Client: The target is a lyase/dioxygenase from Bacillota: MIINKIGKVTIYVKDQEDAKDFWLNKVGFVLKFEQPMGPDFSWIEVGPSEDEFTTLVLYSREAMEQHDPSKIAHPSILFSTSDIESAYEKLKQNGVEVGEMLRMPFGNMFSFKDQDGNDYILREDK

My starting design is an antibody Fv: VH: QVQLQQSGPRLVRPSQTLSLTCAISGDSISTTASQWSWIRQSPSRGLEWLGRTVFILYWLNDYAVSVKSRITVNPDTSRNQFTLQLNSVTPEDTALYYCARLPEFRKSPTGLYFIYWGQGTLVTVSS VL: QSALTQPASVSGSPGQSITISCTGTSSDVGKKNYVNWYQQHPDKAPKVLLYEVSKRPSGVSSRFSGSKSGNTASLTISGLQAEDQADYHCSSFASIDLFVFGGGTKLTVL

Computed backbone of the complex, before any changes:
Amino acid sequence: MIINKIGKVTIYVKDQEDAKDFWLNKVGFVLKFEQPMGPDFSWIEVGPSEDEFTTLVLYSREAMEQHDPSKIAHPSILFSTSDIESAYEKLKQNGVEVGEMLRMPFGNMFSFKDQDGNDYILREDK
Amino acid sequence: QVQLQQSGPRLVRPSQTLSLTCAISGDSISTTASQWSWIRQSPSRGLEWLGRTVFILYWLNDYAVSVKSRITVNPDTSRNQFTLQLNSVTPEDTALYYCARLPEFRKSPTGLYFIYWGQGTLVTVSS
Amino acid sequence: QSALTQPASVSGSPGQSITISCTGTSSDVGKKNYVNWYQQHPDKAPKVLLYEVSKRPSGVSSRFSGSKSGNTASLTISGLQAEDQADYHCSSFASIDLFVFGGGTKLTVL
């Protein structure tokens, strides 16, 4: 086996505290890891639960722009949920911009935007 | 358990380069966000943080202003170690040199203190 | 020179309390609570006593306590014992040099 797991997925954010608020308080993720790296930025990982191995890294866009701006891109992420109707209602209640529900043969899904206007897809598995 | 083992020459002549190595066991130098530092101690200046290397998608290096023009800290992933190079040394660079690391971090921000230390290397710079 | 100012030496008798000061600036000690204290015996590496101003790692006696007011942090050692004779260093996580230290304080137990 060459690759065992997807470890970390990096999202480049305009403001790390705004991103923490979005993912922790509006989406309901948990903080997995945080360490100050300098006066203006930290290493931050969030995820859907304590048990989930894969984390989102909320990386300062400004810090990466100063190092290598060619690495700044937004990944296409499809998140999974077991109850998409509940998730849709909760995200709306928390003020998250959500798209229309798409009804698909293998799962309903909708898009939502983060604090910087980046898009994500949430889909109900099976 | 993280352990840090130092090596390198104890006598260096002025204007030469001081080079020290810190070998790591019990952890990987490439562990994300683990900060690997060099600190020195002299009677006249006490403890001085010199610089660090840390892997956060790329290797980030930071150096103290007082030595920034002369210092390099290099990770060596193949040997699981990191090095200090200090160019153009003078007798004022005579000090006890330590490599050091912060504690393992978890969910919330934790202490920014050095818990793991190498055994120290007394380097004398004399003409 | 040291970024943080400590007295060069202090002394006390067994059973007394002593306090060691550590003065910085609004950019380090005064900015956030990333102030640490280290104890160092001869021929040994520094060992952390307190972090985040007043927190004790596991195994550190409650005789060691810390506080901060403005740009000055303080280490207090109560019930002074002979083995407390050592050098004491403060440090802070700072804006320019990420980790800055005081000049150290030699504690003599009389």

How does it sit?

Consultant: All structures and binding effects here are predictions, not measurements. H: and L: mark the antibody's heavy and light chains, target residues have no prefix, and numbering is sequential along each chain.

The heavy chain covers the target's strands, with CDR-H1 and CDR-H2 gathered around M37 and W43. CDR-H2 also reaches helix residues M64 and H67. CDR-H3 lies along E34 to P36, while CDR-L3 meets P36, G38 and P39.

Client: What about H:A33L, H:I56Y, H:Y58N and L:F93L? H:A33 touches F33 and W43; H:I56, M37, F41, W43 and Y59; H:Y58, the helix; and L:F93, P36 and G38.

Consultant: Predicted binding is greatly reduced. The antibody shifts, H:Y56 keeps only W43, and H:N58 leaves M64 and H67. Larger side chains may crowd the W43 patch, though no single mutation can be blamed.

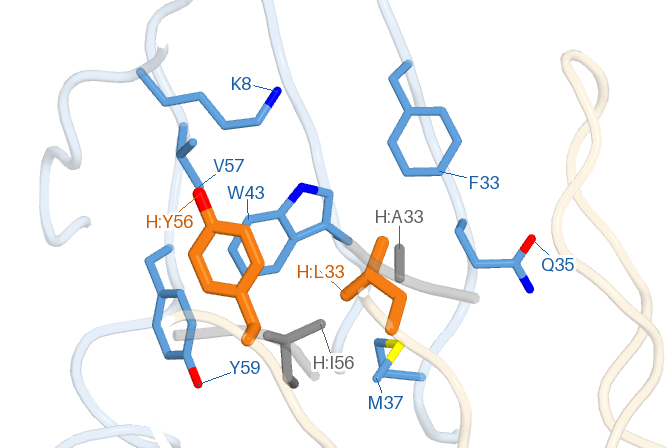
H:I56Y and H:A33L near F33, M37 and W43, with old side chains gray, new ones orange and target residues blue. Here and below, any dashes link polar atoms that lie close in one sampled model; the description keeps to bonds found in a majority of the models.

Client: And H:S108A, H:I115A, L:K31Y and L:F93W? Only L:F93 has steady contacts, with P36 and G38.

Consultant: Predicted binding is essentially unchanged, so the start remains the running best. L:Y31 reaches P39 and L:W93 covers M37 and G38, without evident net benefit.

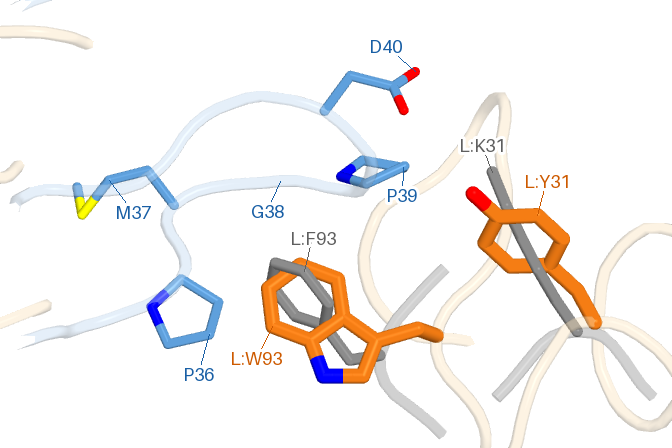
L:F93W and L:K31Y beside target residues P36 to D40.

Client: How about H:A33M, H:Y58L, H:R106M and H:P109N? H:A33 meets F33 and W43, H:Y58 the helix, and H:P109 E34; H:R106 only grazes the target.

Consultant: This variant is expected to reduce affinity sharply. No reliable placement emerges, so contacts cannot explain the loss.

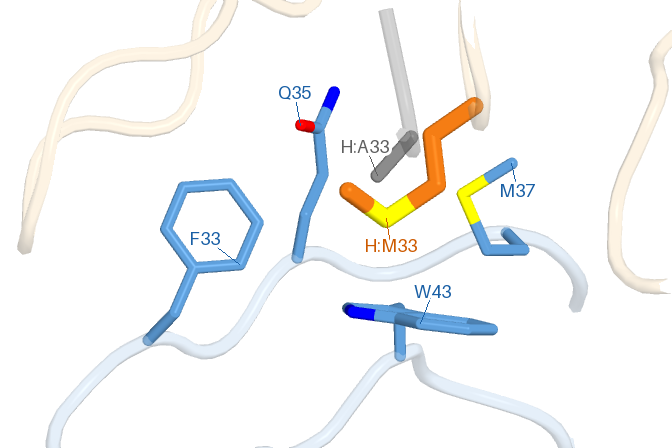
H:A33M near target F33, M37 and W43.

Client: H:L57 rests against T10, W43 and Y59. What does H:L57F do?

Consultant: It underperforms in silico. The ring keeps T10 and W43 but loses Y59, suggesting that branched leucine fits this spot better.

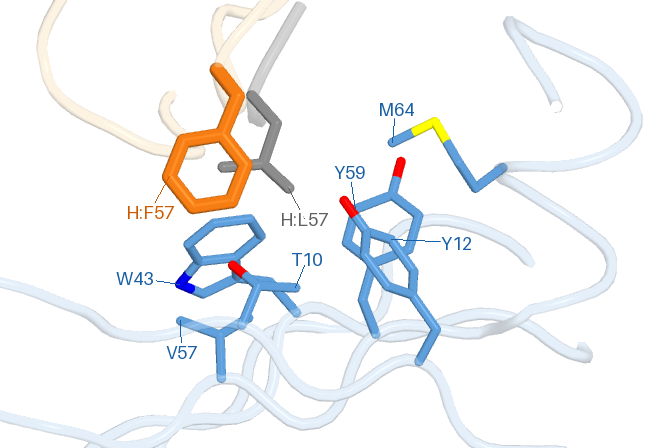
H:L57F near target T10, W43 and Y59.

Client: What of H:I56F, H:F105V and H:L112V? H:I56 lies against M37, F41 and W43 and hydrogen-bonds to Y59 through its backbone; the others touch Q35 and P36, respectively.

Consultant: Together they are predicted to diminish binding. The valines retain those partners, but H:F56 gains F33 while losing F41 and the Y59 bond. An aromatic ring may fit poorly there.

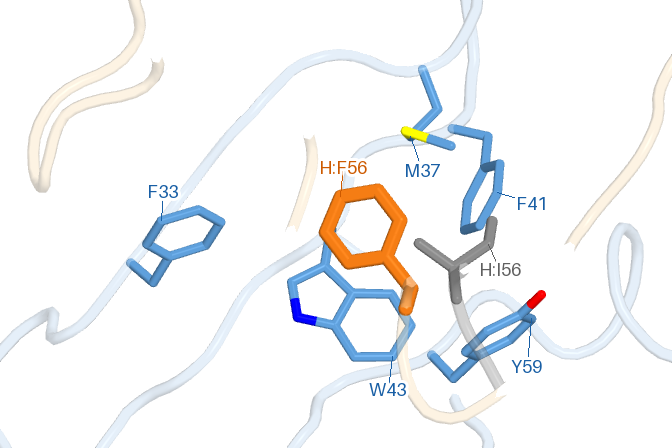
H:I56F among target F33, M37, F41, W43 and Y59.

Client: And H:F105R alone, replacing the ring that touches Q35?

Consultant: Predicted binding is improved, making this the running best. H:R105 lies against F33, and H:I56 adds packing with Y59. Arginine's long stem and charged tip may suit this partly polar surface.

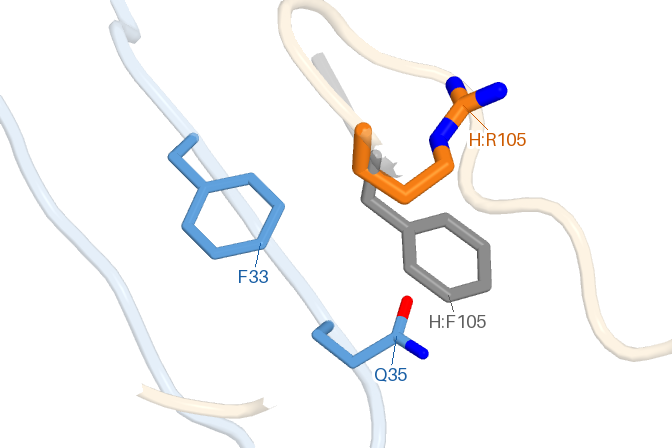
H:F105R beside target F33 and Q35.

Client: From there, what about H:T32D, H:A33T, H:L57W and H:R105Y? H:T32 touches K8 and W43; H:A33, F33 and W43; H:L57, T10, W43, Y59 and M64; and H:R105, F33.

Consultant: The set is predicted to be very harmful. The complex is too uncertain to interpret, although changing three neighbours of W43 could plausibly spoil the fit.

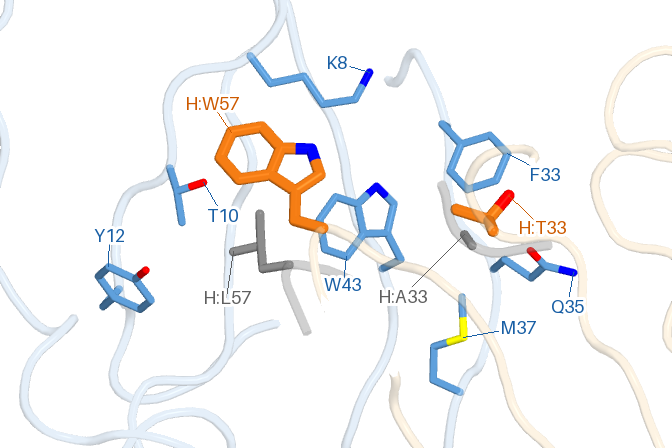
H:L57W and H:A33T near target T10, F33 and W43.

Client: How do H:T32I, H:L102G, H:P109R and L:D28N fare? H:T32 meets K8 and W43, H:L102 skims Q35, and the other two currently lack steady contacts.

Consultant: They are expected to enhance affinity, and all four enter the running best. H:I32 keeps both partners with a more hydrophobic side chain. H:R109 touches P36 and forms a salt bridge with E34, despite the positive K20 nearby. The backbones of H:T110 and H:G111 gain hydrogen bonds to E34 and Q35. Better pairing with this strand may outweigh some lost CDR-H2 packing, but individual contributions are unresolved.

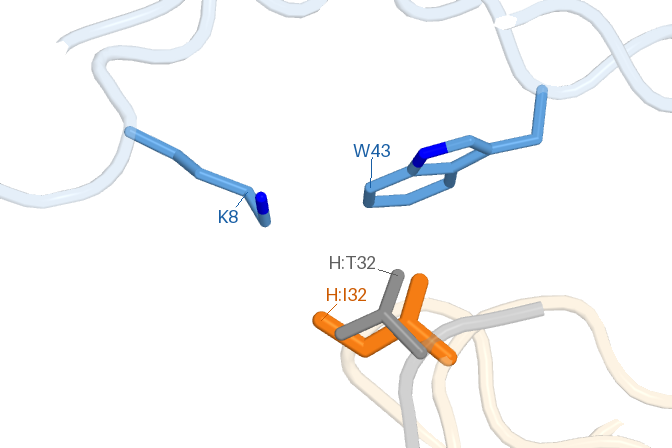
H:T32I beside target K8 and W43.

Client: L:S54 makes no lasting target contact. Does L:S54N matter?

Consultant: It is predicted to be harmless, with no gain to carry forward. Asparagine also stays clear of the target, which probably explains this.

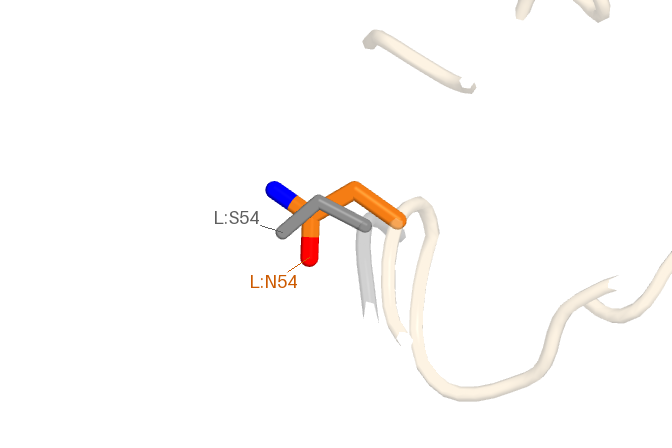
L:S54N, with no target residue close enough to draw.

Client: H:S108 now touches L31 and shares a backbone hydrogen bond with E34. What about H:S108P?

Consultant: Predicted binding is about the same, so serine stays. Proline preserves both interactions, suggesting the hydroxyl is dispensable. Meanwhile, H:R105 trades the E45 salt bridge it has in the running best for a bond to the K32 backbone, and is no longer near the positive K8.

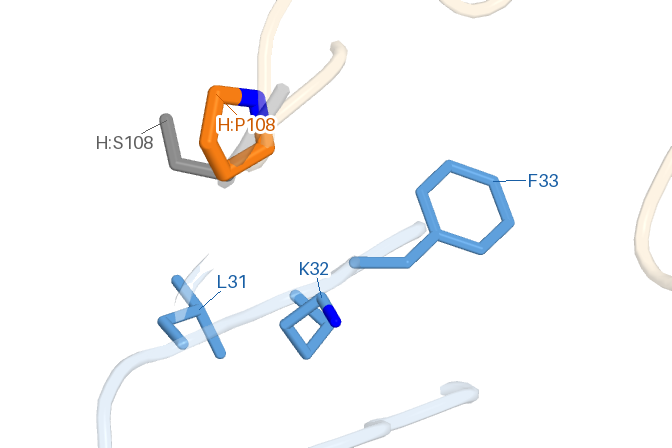
H:S108P beside target L31, K32 and F33.

Client: And H:Q35M, H:L60K and L:P57A? H:Q35 touches M37 and hydrogen-bonds to the P36 backbone, H:L60 brushes F41, and L:P57 has no stable contact.

Consultant: This variant outperforms the running best in silico and replaces it. H:M35 gives up the hydrogen bond but nestles against target Q35 and M37. Neither other new residue engages the target, so methionine's flexible nonpolar chain is a plausible cause, though it is not isolated.

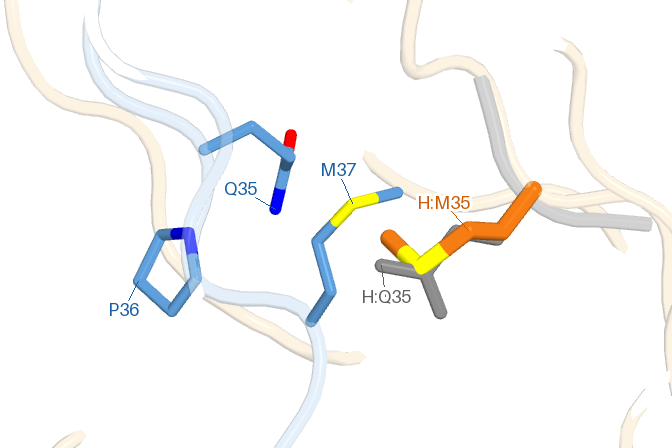
H:Q35M beside target Q35, P36 and M37.

Client: What happens with H:A33I, H:R52Q, H:Y58P and H:R109S? H:A33 now touches Q35 and W43, H:R52 bonds to the M37 backbone, H:Y58 meets the helix, and H:R109 pairs with E34.

Consultant: Predicted binding falls steeply. H:I33 contacts F33 and W43, and H:P58 still meets the helix, but the M37 bond, the E34 salt bridge and the H:S108 contacts disappear. Losing these anchors probably contributes.

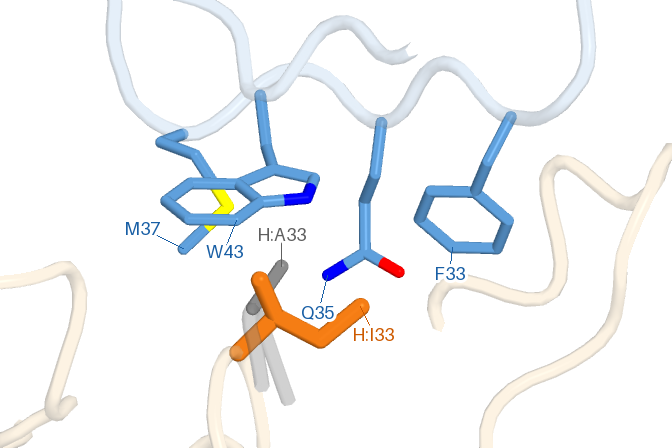
H:A33I near target F33, Q35 and W43.

Client: H:R105 leans on F33 and pairs with E45, close to K8. What does H:R105G do?

Consultant: It is expected to reduce affinity. Glycine scarcely reaches the target, the E45 salt bridge goes, and H:S108 loses L31 and E34. Arginine may help hold the loop in place.

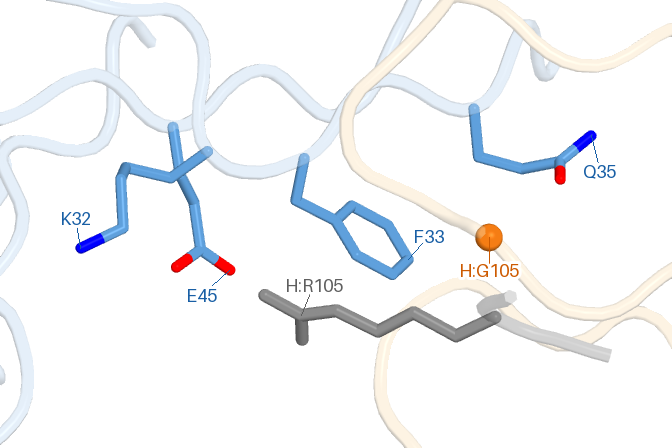
H:R105G near target F33, Q35 and E45.

Client: How about H:A33D alone, where alanine sits against Q35 and W43?

Consultant: It is predicted to diminish binding greatly. Aspartate lands among F33, M37 and W43, while H:I32, H:M35 and H:S108 lose contacts. A charge is probably costly in these nonpolar surroundings. Size may matter too, since every variant enlarging this residue fares much worse, although the others carry additional mutations.

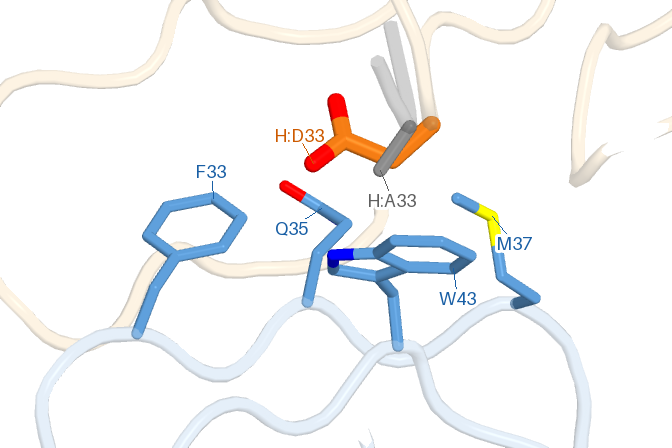
H:A33D among target F33, M37 and W43.

Client: What if H:R105F restores the original residue, replacing the arginine that contacts F33 and E45?

Consultant: It underperforms by a wide margin in silico. Phenylalanine keeps F33 but cannot pair with E45, supporting a role for the charge. The contacts don't explain why the drop exceeds that with glycine.

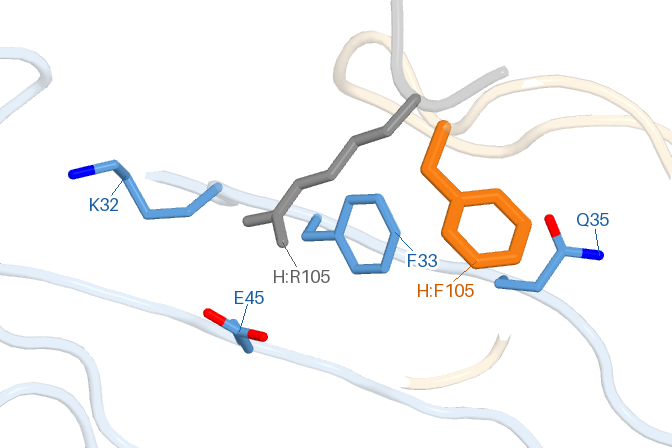
H:R105F near target F33, Q35 and E45.

Client: And H:S108A, at the serine touching L31 and bonding to E34?

Consultant: Predicted binding is effectively unchanged, and the running best stands. Alanine keeps both interactions, as proline does, presumably because the hydrogen bond needs only the backbone.

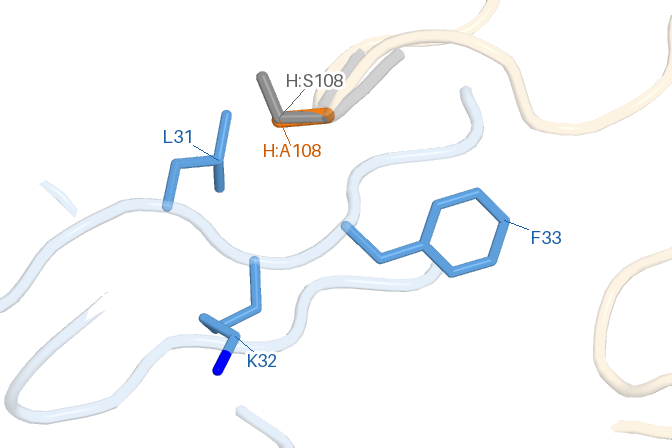
H:S108A beside target L31, K32 and F33.

Client: Which design is best overall?

Consultant: The one carrying H:T32I, H:Q35M, H:L60K, H:L102G, H:F105R, H:P109R, L:D28N and L:P57A. Its predicted binding is greatly improved over the start, and its interface is modelled with confidence.

Its sequence is: VH: QVQLQQSGPRLVRPSQTLSLTCAISGDSISTIASMWSWIRQSPSRGLEWLGRTVFILYWKNDYAVSVKSRITVNPDTSRNQFTLQLNSVTPEDTALYYCARGPERRKSRTGLYFIYWGQGTLVTVSS VL: QSALTQPASVSGSPGQSITISCTGTSSNVGKKNYVNWYQQHPDKAPKVLLYEVSKRASGVSSRFSGSKSGNTASLTISGLQAEDQADYHCSSFASIDLFVFGGGTKLTVL

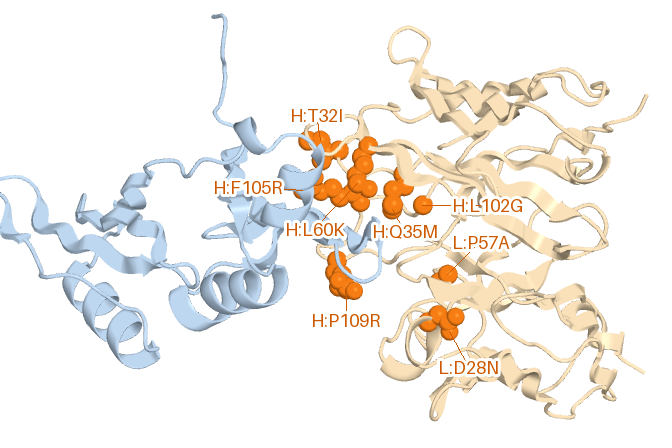
The final complex, with the target pale blue, the binder pale orange and side chains that differ from the start as orange spheres.

Client: So what does this target want from a binder?

Consultant: The predictions favor nonaromatic, hydrophobic side chains around M37 and W43: H:I32, a small H:A33, H:M35, H:V54, H:I56 and H:L57. Beside them, H:R52 bonds to the M37 backbone and H:Y58 covers the helix.

In CDR-H3 they favor arginines facing acidic residues, H:R105 at E45 and H:R109 at E34, with direct support from single mutations only for H:R105. The loop's backbone bonds to E34 and Q35, and H:S108 tolerates alanine or proline. At the edge, L:K32 pairs with D40, while L:Y34 and L:F93 rest on P39.

They argue against charge, and probably bulk, at H:A33; aromatic rings at H:L57 and possibly H:I56; and giving up the arginine at H:R105.